# Fitting a nanobody to a tyrosine among acidic side chains

A surface that mixes oily patches with carboxylates poses a chemical problem. A binder has to cover the nonpolar parts, yet any charged group or backbone edge it buries needs a partner to replace the water it loses. The site on the bacterial UPF0434 protein EVA88_01290 was of this kind, with a tyrosine and valines lying among aspartates and glutamates.

Target sequence: MNDATEQDKPIHAPSATPASASAVEPSMLELLVCPLTKTTLYFDRDAQELVSEQAGLAFPIRQGIPILLVEEARRV

Starting nanobody (VHH) sequence: QVQLVESGGGLVQAGGSLRLSCTASGYTFPVFNEAWYRQAPGKERELVAAIRSGGSTTYADSVKGRFTISRDNTKNTVSLQMDSLKPEDTAVYYCNAIELNRPEPTLDRFWGQGTQVTVSS

The predicted pose of the binder on its target:
Amino acid sequence: MNDATEQDKPIHAPSATPASASAVEPSMLELLVCPLTKTTLYFDRDAQELVSEQAGLAFPIRQGIPILLVEEARRV
Amino acid sequence: QVQLVESGGGLVQAGGSLRLSCTASGYTFPVFNEAWYRQAPGKERELVAAIRSGGSTTYADSVKGRFTISRDNTKNTVSLQMDSLKPEDTAVYYCNAIELNRPEPTLDRFWGQGTQVTVSS
Repeated sequence: MNDATEQDKPIHAPSATPASASAVEPSMLELLVCPLTKTTLYFDRDAQELVSEQAGLAFPIRQGIPILLVEEARRV
Repeated sequence: QVQLVESGGGLVQAGGSLRLSCTASGYTFPVFNEAWYRQAPGKERELVAAIRSGGSTTYADSVKGRFTISRDNTKNTVSLQMDSLKPEDTAVYYCNAIELNRPEPTLDRFWGQGTQVTVSS
């Protein structure tokens, strides 16, 4: 229920925030594309999301697992 | 290195107006968005307004209809026009920017040092 390290990303702090326990590997990022646009997804370490700039959608990463479903994305 | 410099804060009476400006320099990659956040003493920093590079905007519910975010691409400035100010708008206001980094595709966040806005009743 409580992830003590990266669930409380420092949404408003100007200081550096603790490095994440989140395990999205950099090589996996090269393989991931937006399900709507087929364009690059950008990893947001602080929000733990994968952002489709073209679609204006942020897909959640839950427990290190990208959830690339439009119905789970928030509009950005 | 990205630098964001805020200006325009100050003391104003309730019902008054202020215009905050943020001058950006040093972008190396495309900008995803720019935003204003605020933090009152004892509270978490909260999003106030954001503007995407394509011009679309978002606002916190508490400021809709009173605040307007805008961008001047020729001056590399992002402004927040704050009208009908209330004492609860008192906070340090921070400019924020997000770059779309490459070759590793990440969002990189940058922050200004903040400017104080104080609204007296």

Residues are numbered sequentially along each chain, without an antibody numbering scheme. All structures and outcomes here were computed, and none was tested at the bench.

In the starting model, the binder's CDR3 ran along a target strand, with Pro105 and Leu107 making backbone hydrogen bonds to target Phe43. Binder Leu100, Arg102, Pro105 and Leu107 surrounded target Tyr42, while binder Arg109 paired with target Asp44 and Asp46. Phe32 in CDR1 and Arg52 in CDR2 engaged target Glu53 and Val76.

Each candidate was made from the best design so far, called the reference, and compared with it. Mutations were carried forward only when a candidate became the new reference.

## Asn101Asp

Asn101Asp sent predicted binding sharply downward. This CDR3 asparagine had only grazed target Tyr42, yet the candidate could not be placed reliably on the target. Extra negative charge may have been unwelcome near an acidic surface in this version of the loop, but so faint a contact did not explain the result.

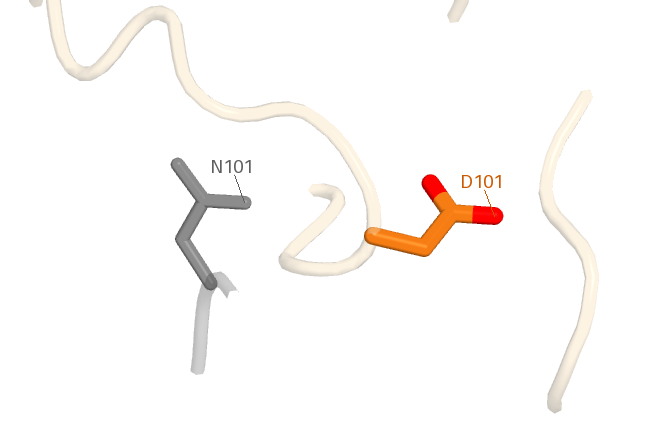
Asn101Asp laid onto the reference pose, with the old side chain gray and the new one orange; target residues, blue in these close-ups, are too distant to be drawn here. Here and below, any dashes link polar atoms that lie close in one sampled model; some don't hold up in repeat predictions, and the text doesn't count them.

## Thr106Asp

Predicted binding after Thr106Asp was far worse than that of the reference. The threonine had lightly touched target Tyr42, Phe43 and Arg45, and the aspartate left no dependable model of the complex. Position 106 lay between the binder residues that bonded to the target backbone, so aspartate, a poor strand former, may have disturbed that pairing.

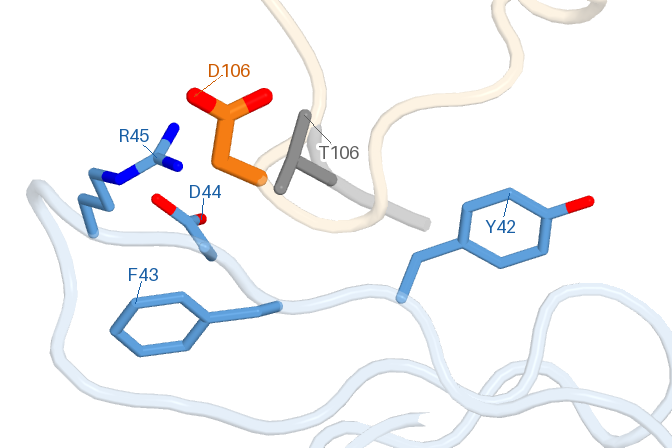
Thr106Asp laid onto the reference pose beside target Tyr42, Phe43, Asp44 and Arg45.

## Phe32Tyr/Arg52Leu/Leu100Ile/Glu104Gly

In the Phe32Tyr/Arg52Leu/Leu100Ile/Glu104Gly candidate, the modelled association was much weaker, and its geometry was uncertain. Leucine could reproduce neither Arg52's salt bridge to target Glu53 nor its hydrogen bonds to the target backbone. Binder Phe32 and Leu100, both resting against target Glu53, changed shape too, while Glu104 had merely brushed target Pro26. No single mutation could be blamed.

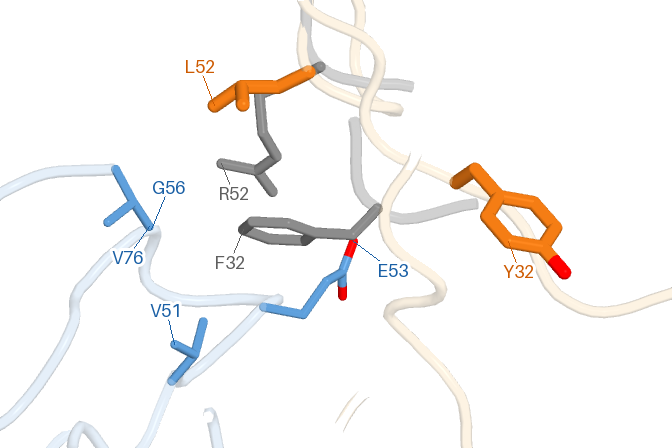
Arg52Leu and Phe32Tyr laid onto the reference pose near target Val51, Glu53, Gly56 and Val76.

## Arg102Leu/Pro105Ser/Leu107Ile/Asp108Asn

With Arg102Leu/Pro105Ser/Leu107Ile/Asp108Asn in the binder, predicted affinity fell steeply, and no convincing arrangement emerged. Leucine could not keep Arg102's hydrogen bond to target Tyr42, and both strand-pairing residues were replaced at once. Only Asp108 had lacked a steady target contact. The combined disturbance around the tyrosine was a plausible cause.

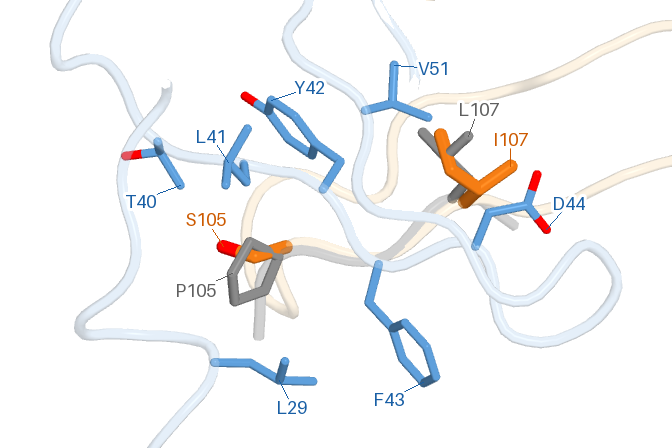
Leu107Ile and Pro105Ser with target Leu29, Thr40 through Asp44, and Val51.

## Pro105Arg

The Pro105Arg mutant was expected to bind more avidly than the reference. Proline had lain against target Thr40 and Tyr42. Arginine gave up the tyrosine but kept Thr40 and the backbone bond to target Phe43, and it reached Leu29 and Glu30 in a target helix. Its length probably helped, and its charge suited the glutamate, although the modelled contact was packing rather than a salt bridge.

Elsewhere, binder Arg102 settled against target Tyr42 and took over the salt bridge to target Glu53 from binder Arg52. This candidate became the reference.

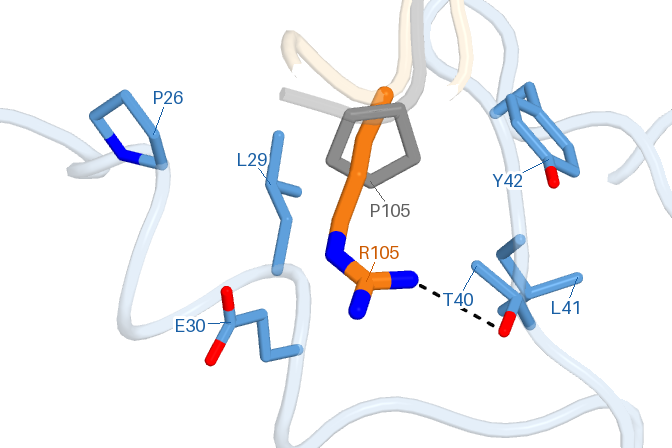
Pro105Arg among target Pro26, Leu29, Glu30, Thr40, Leu41 and Tyr42.

## Phe32Leu/Asn101Gln/Arg105Tyr/Arg109Lys

For Phe32Leu/Asn101Gln/Arg105Tyr/Arg109Lys, the direction of predicted binding was steeply downward. Leu32 retained target Glu53 but lost Val51 and Val76, and Tyr105 exchanged the target helix for Tyr42. Lys109 kept the salt bridge to target Asp44 without the contact to Asp46, while Gln101 stayed peripheral. The lost packing probably mattered, but the mutations could not be judged separately.

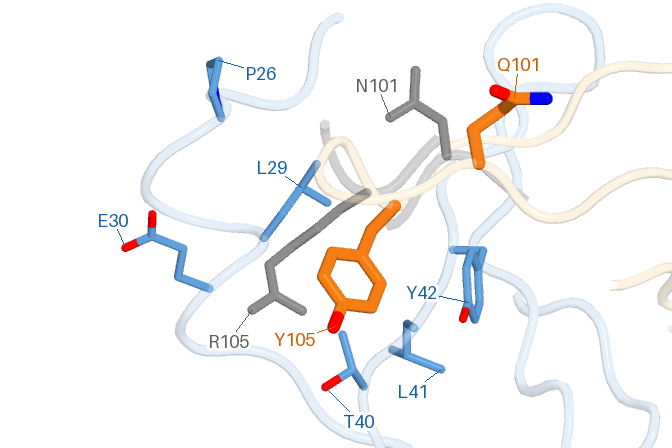
Arg105Tyr and Asn101Gln, with target Pro26, Leu29, Glu30 and Thr40 through Tyr42.

## Arg52Asp/Leu100Phe/Arg105Thr/Thr106Ala

Computed binding after Arg52Asp/Leu100Phe/Arg105Thr/Thr106Ala was far poorer than the reference's, with no trustworthy placement. Arg52, by then only loosely engaged, became an acid near target Glu53. Phenylalanine added bulk where Leu100 had fitted against target Tyr42 and Glu53. Thr105 was presumably too short to reach the target helix, and Ala106 trimmed a marginal contact. Any of these could have contributed.

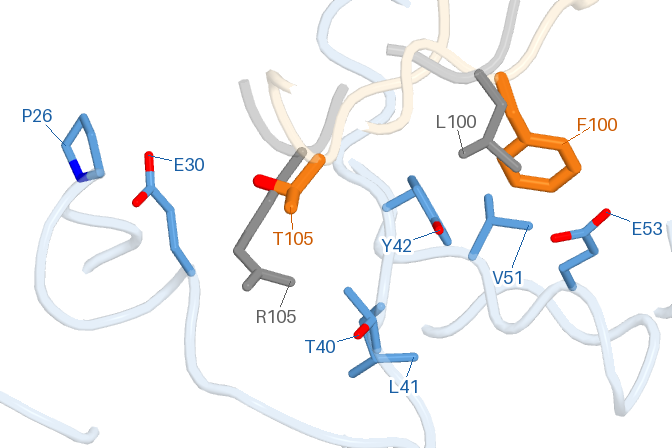
Arg105Thr and Leu100Phe, with target residues including Glu30, Thr40, Tyr42, Val51 and Glu53.

## Phe32Trp

In the Phe32Trp candidate, the predicted hold on the target was weaker. Tryptophan met target Val51, Glu53 and Val76 just as phenylalanine had, but the binder shifted and its Leu107 came away from target Tyr42. The larger ring apparently fitted only at the expense of packing elsewhere.

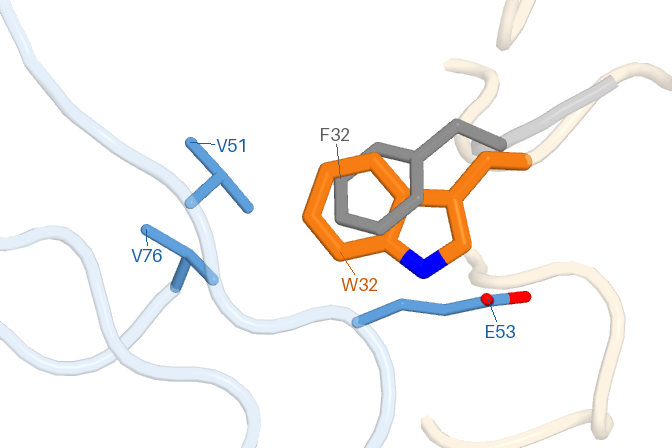
Phe32Trp against target Val51, Glu53 and Val76.

## Leu107Pro

Putting Leu107Pro into the binder lowered predicted affinity greatly and left the complex ill defined. Leucine had covered target Tyr42, Asp44 and Val51 while bonding to the backbone of Phe43. Proline has no amide hydrogen to donate and a much shorter reach, so it probably compromised both roles.

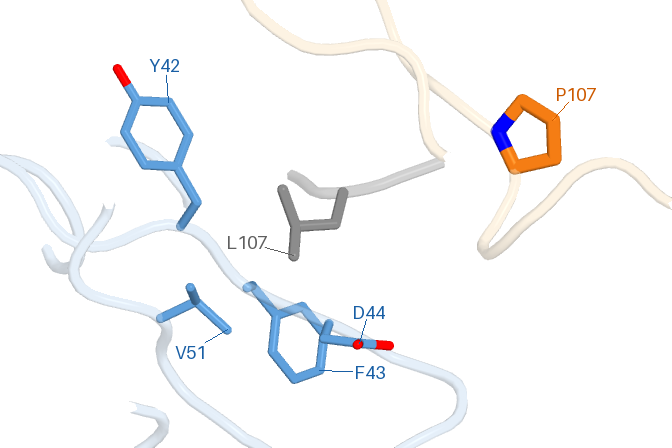
Leu107Pro laid onto the reference pose by target Tyr42, Phe43, Asp44 and Val51.

## Leu107Ile

The Leu107Ile mutant was predicted to bind less avidly than the reference. Isoleucine kept leucine's partners and backbone bond, and even added packing on target Phe43, so the contacts did not account for the decline. Branching closer to the backbone may have given a less comfortable fit.

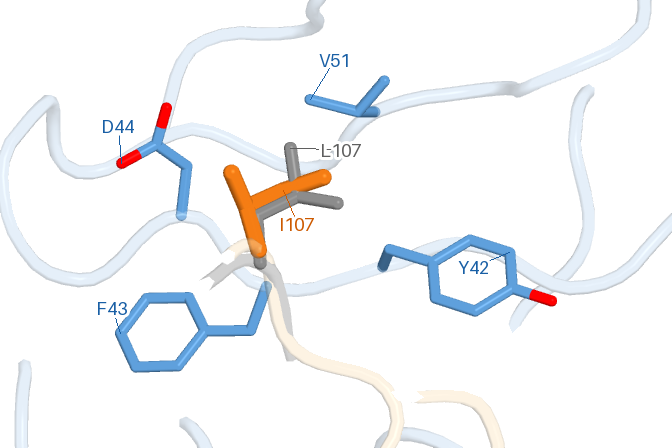
Leu107Ile with target Tyr42, Phe43, Asp44 and Val51.

## Arg105His

Arg105His moved predicted binding downward. Histidine preserved the backbone bond to target Phe43 and the packing on Thr40, but lost target Leu29 and Glu30. Being shorter and mostly uncharged, it supported the inference that arginine's value lay in reaching that helix.

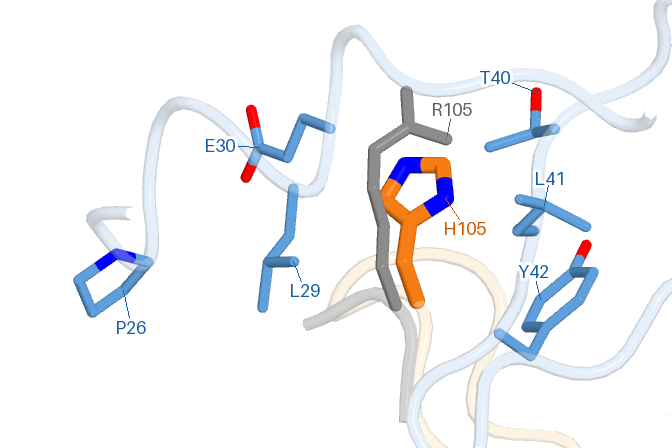
Arg105His, with target Pro26, Leu29, Glu30 and Thr40 through Tyr42.

## Arg52Ile/Arg105Lys/Thr106Ser/Arg109Glu

Modelled binding after Arg52Ile/Arg105Lys/Thr106Ser/Arg109Glu was much worse, and the binder found no reliable position. Glu109 put a negative charge where arginine had engaged target Asp44 and Asp46, making repulsion a likely contributor. Ile52 removed another positive charge, near target Glu53. The milder changes at binder positions 105 and 106 could not be assessed against that background.

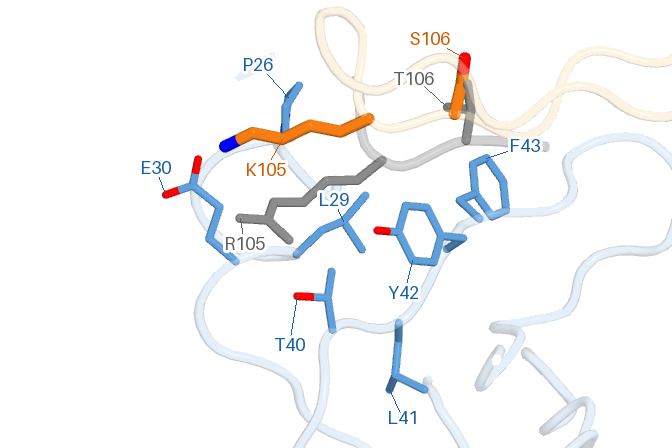
Arg105Lys and Thr106Ser laid onto the reference pose, with target Pro26, Leu29, Glu30 and Thr40 through Phe43.

## Asn101His

In the Asn101His candidate, the computed interaction was weaker than in the reference. Histidine, like asparagine, only skimmed target Tyr42. However, binder Leu107 lost its packing on that tyrosine, and binder Arg109 lost its contact with target Asp46. This suggested that position 101 acted indirectly, through the shape of CDR3.

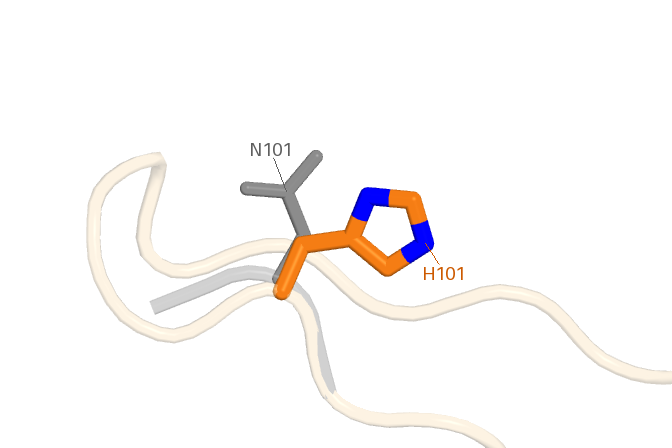
Asn101His, with no target residue near enough to be drawn.

## Asn101Trp

When Asn101Trp went into the binder, predicted affinity dropped sharply. A slight contact with target Tyr42 gave way to a complex that could not be modelled with confidence. The bulky indole may have distorted the loop, though the contacts offered no direct explanation.

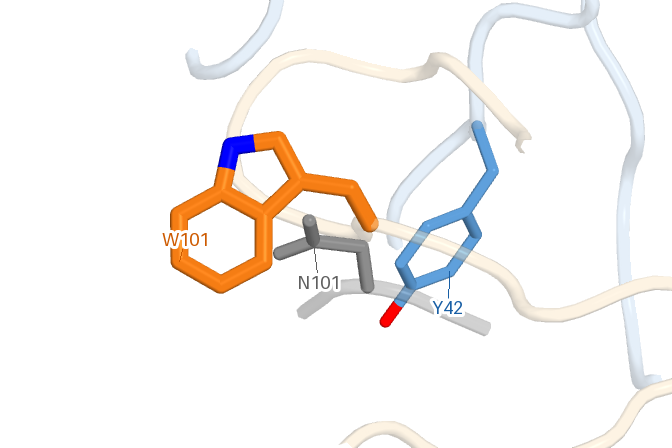
Asn101Trp laid onto the reference pose near target Tyr42.

## Phe32Ala

The Phe32Ala mutant was expected to bind far less avidly, and it had no well-defined bound position. A methyl group could hardly span target Val51, Glu53 and Val76 as the phenyl ring had. Together with the tryptophan result, this implied a patch that needed filling but had little room to spare.

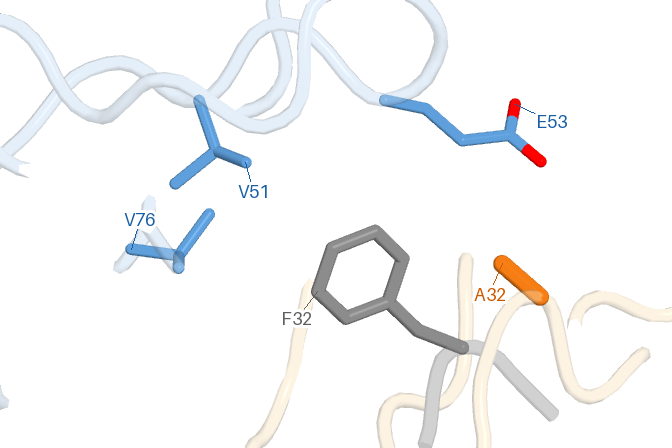
Phe32Ala with target Val51, Glu53 and Val76.

## Arg109Asn

Arg109Asn turned predicted binding upward. In the reference, arginine had formed a salt bridge with target Asp44 and rested on Asp46, but it also lay close to the like charge of target Arg74. Asparagine hydrogen-bonded to Asp44 and kept the Asp46 contact without that repulsion, which may explain the gain. Binder Trp111 added a hydrogen bond to target Asp46, while binder Leu100 slipped off target Glu53. This candidate became the reference.

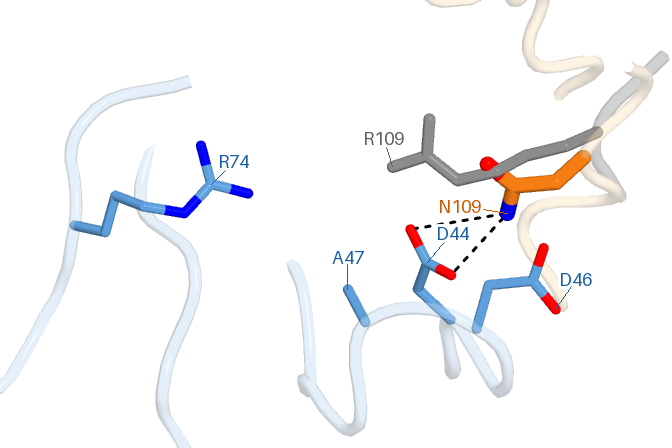
Arg109Asn among target Asp44, Asp46, Ala47 and Arg74.

## Ile98Val/Asn101Asp/Arg102Glu/Asn109Lys

Predicted binding after Ile98Val/Asn101Asp/Arg102Glu/Asn109Lys was better than that of the reference. Lys109 formed salt bridges with target Asp44 and Asp46, with no close approach to target Arg74 evident, although binder Trp111 lost its hydrogen bond. Glu102 still lay against target Tyr42 but gave up arginine's hydrogen bond to it and the salt bridge to target Glu53. Binder Arg52 reclaimed Glu53, through both charge and backbone, and binder Leu100 packed against it again.

Val98 lost a faint contact with target Asp44, and Asp101 still only grazed target Tyr42. Asp101 and Lys109 had each appeared in a much poorer candidate, so their effects may have depended on their neighbors. No mutation could be credited alone, and all four were carried forward.

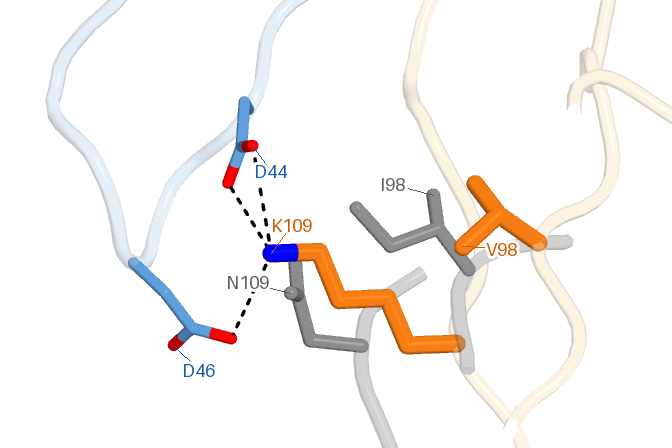
Asn109Lys and Ile98Val with target Asp44 and Asp46.

## The resulting design

That candidate was the best overall, differing from the start by Ile98Val/Asn101Asp/Arg102Glu/Pro105Arg/Arg109Lys. Its predicted binding was far better than the starting nanobody's, and its interface was modelled with confidence.

Final sequence: QVQLVESGGGLVQAGGSLRLSCTASGYTFPVFNEAWYRQAPGKERELVAAIRSGGSTTYADSVKGRFTISRDNTKNTVSLQMDSLKPEDTAVYYCNAVELDEPERTLDKFWGQGTQVTVSS

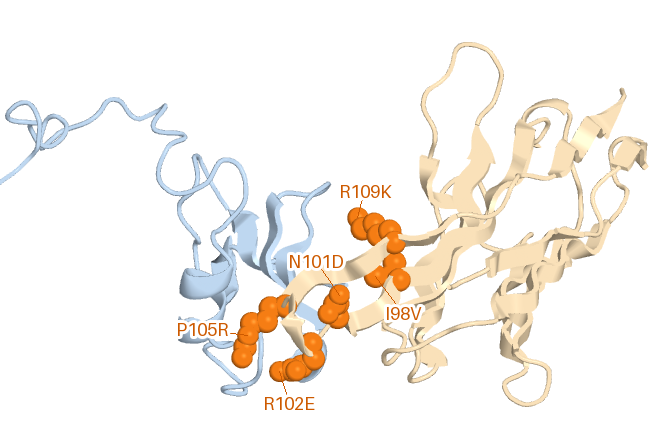
The whole final complex, with the target pale blue, the binder pale orange and the side chains that differ from the start as orange spheres.

## What this target wants from a binder

The predictions favored a CDR3 paired with the backbone of target Phe43 through binder positions 105 and 107. Arginine was preferred at 105, where it reached target Leu29 and Glu30, and leucine at 107, where it covered target Tyr42 and Val51. Binder Leu100 and the side chain at 102 completed the packing around the tyrosine. At binder position 32, phenylalanine suited the patch of target Val51, Glu53 and Val76 better than a much smaller or larger residue.

The target's acids were best met by well-placed partners. In the best model, binder Arg52 paired with target Glu53, and binder Lys109 with target Asp44 and Asp46. Neutral asparagine at 109 also outperformed an arginine lying near target Arg74, so positive charge alone was not enough.

The predictions argued against proline or isoleucine at binder position 107, histidine at 105, aspartate at 106 and large rings at 101. Acids at 52 and 109 looked unfavorable too, though they were tried only in combinations. Even binder positions with little target contact, such as 101, were best judged together with the rest of the loop.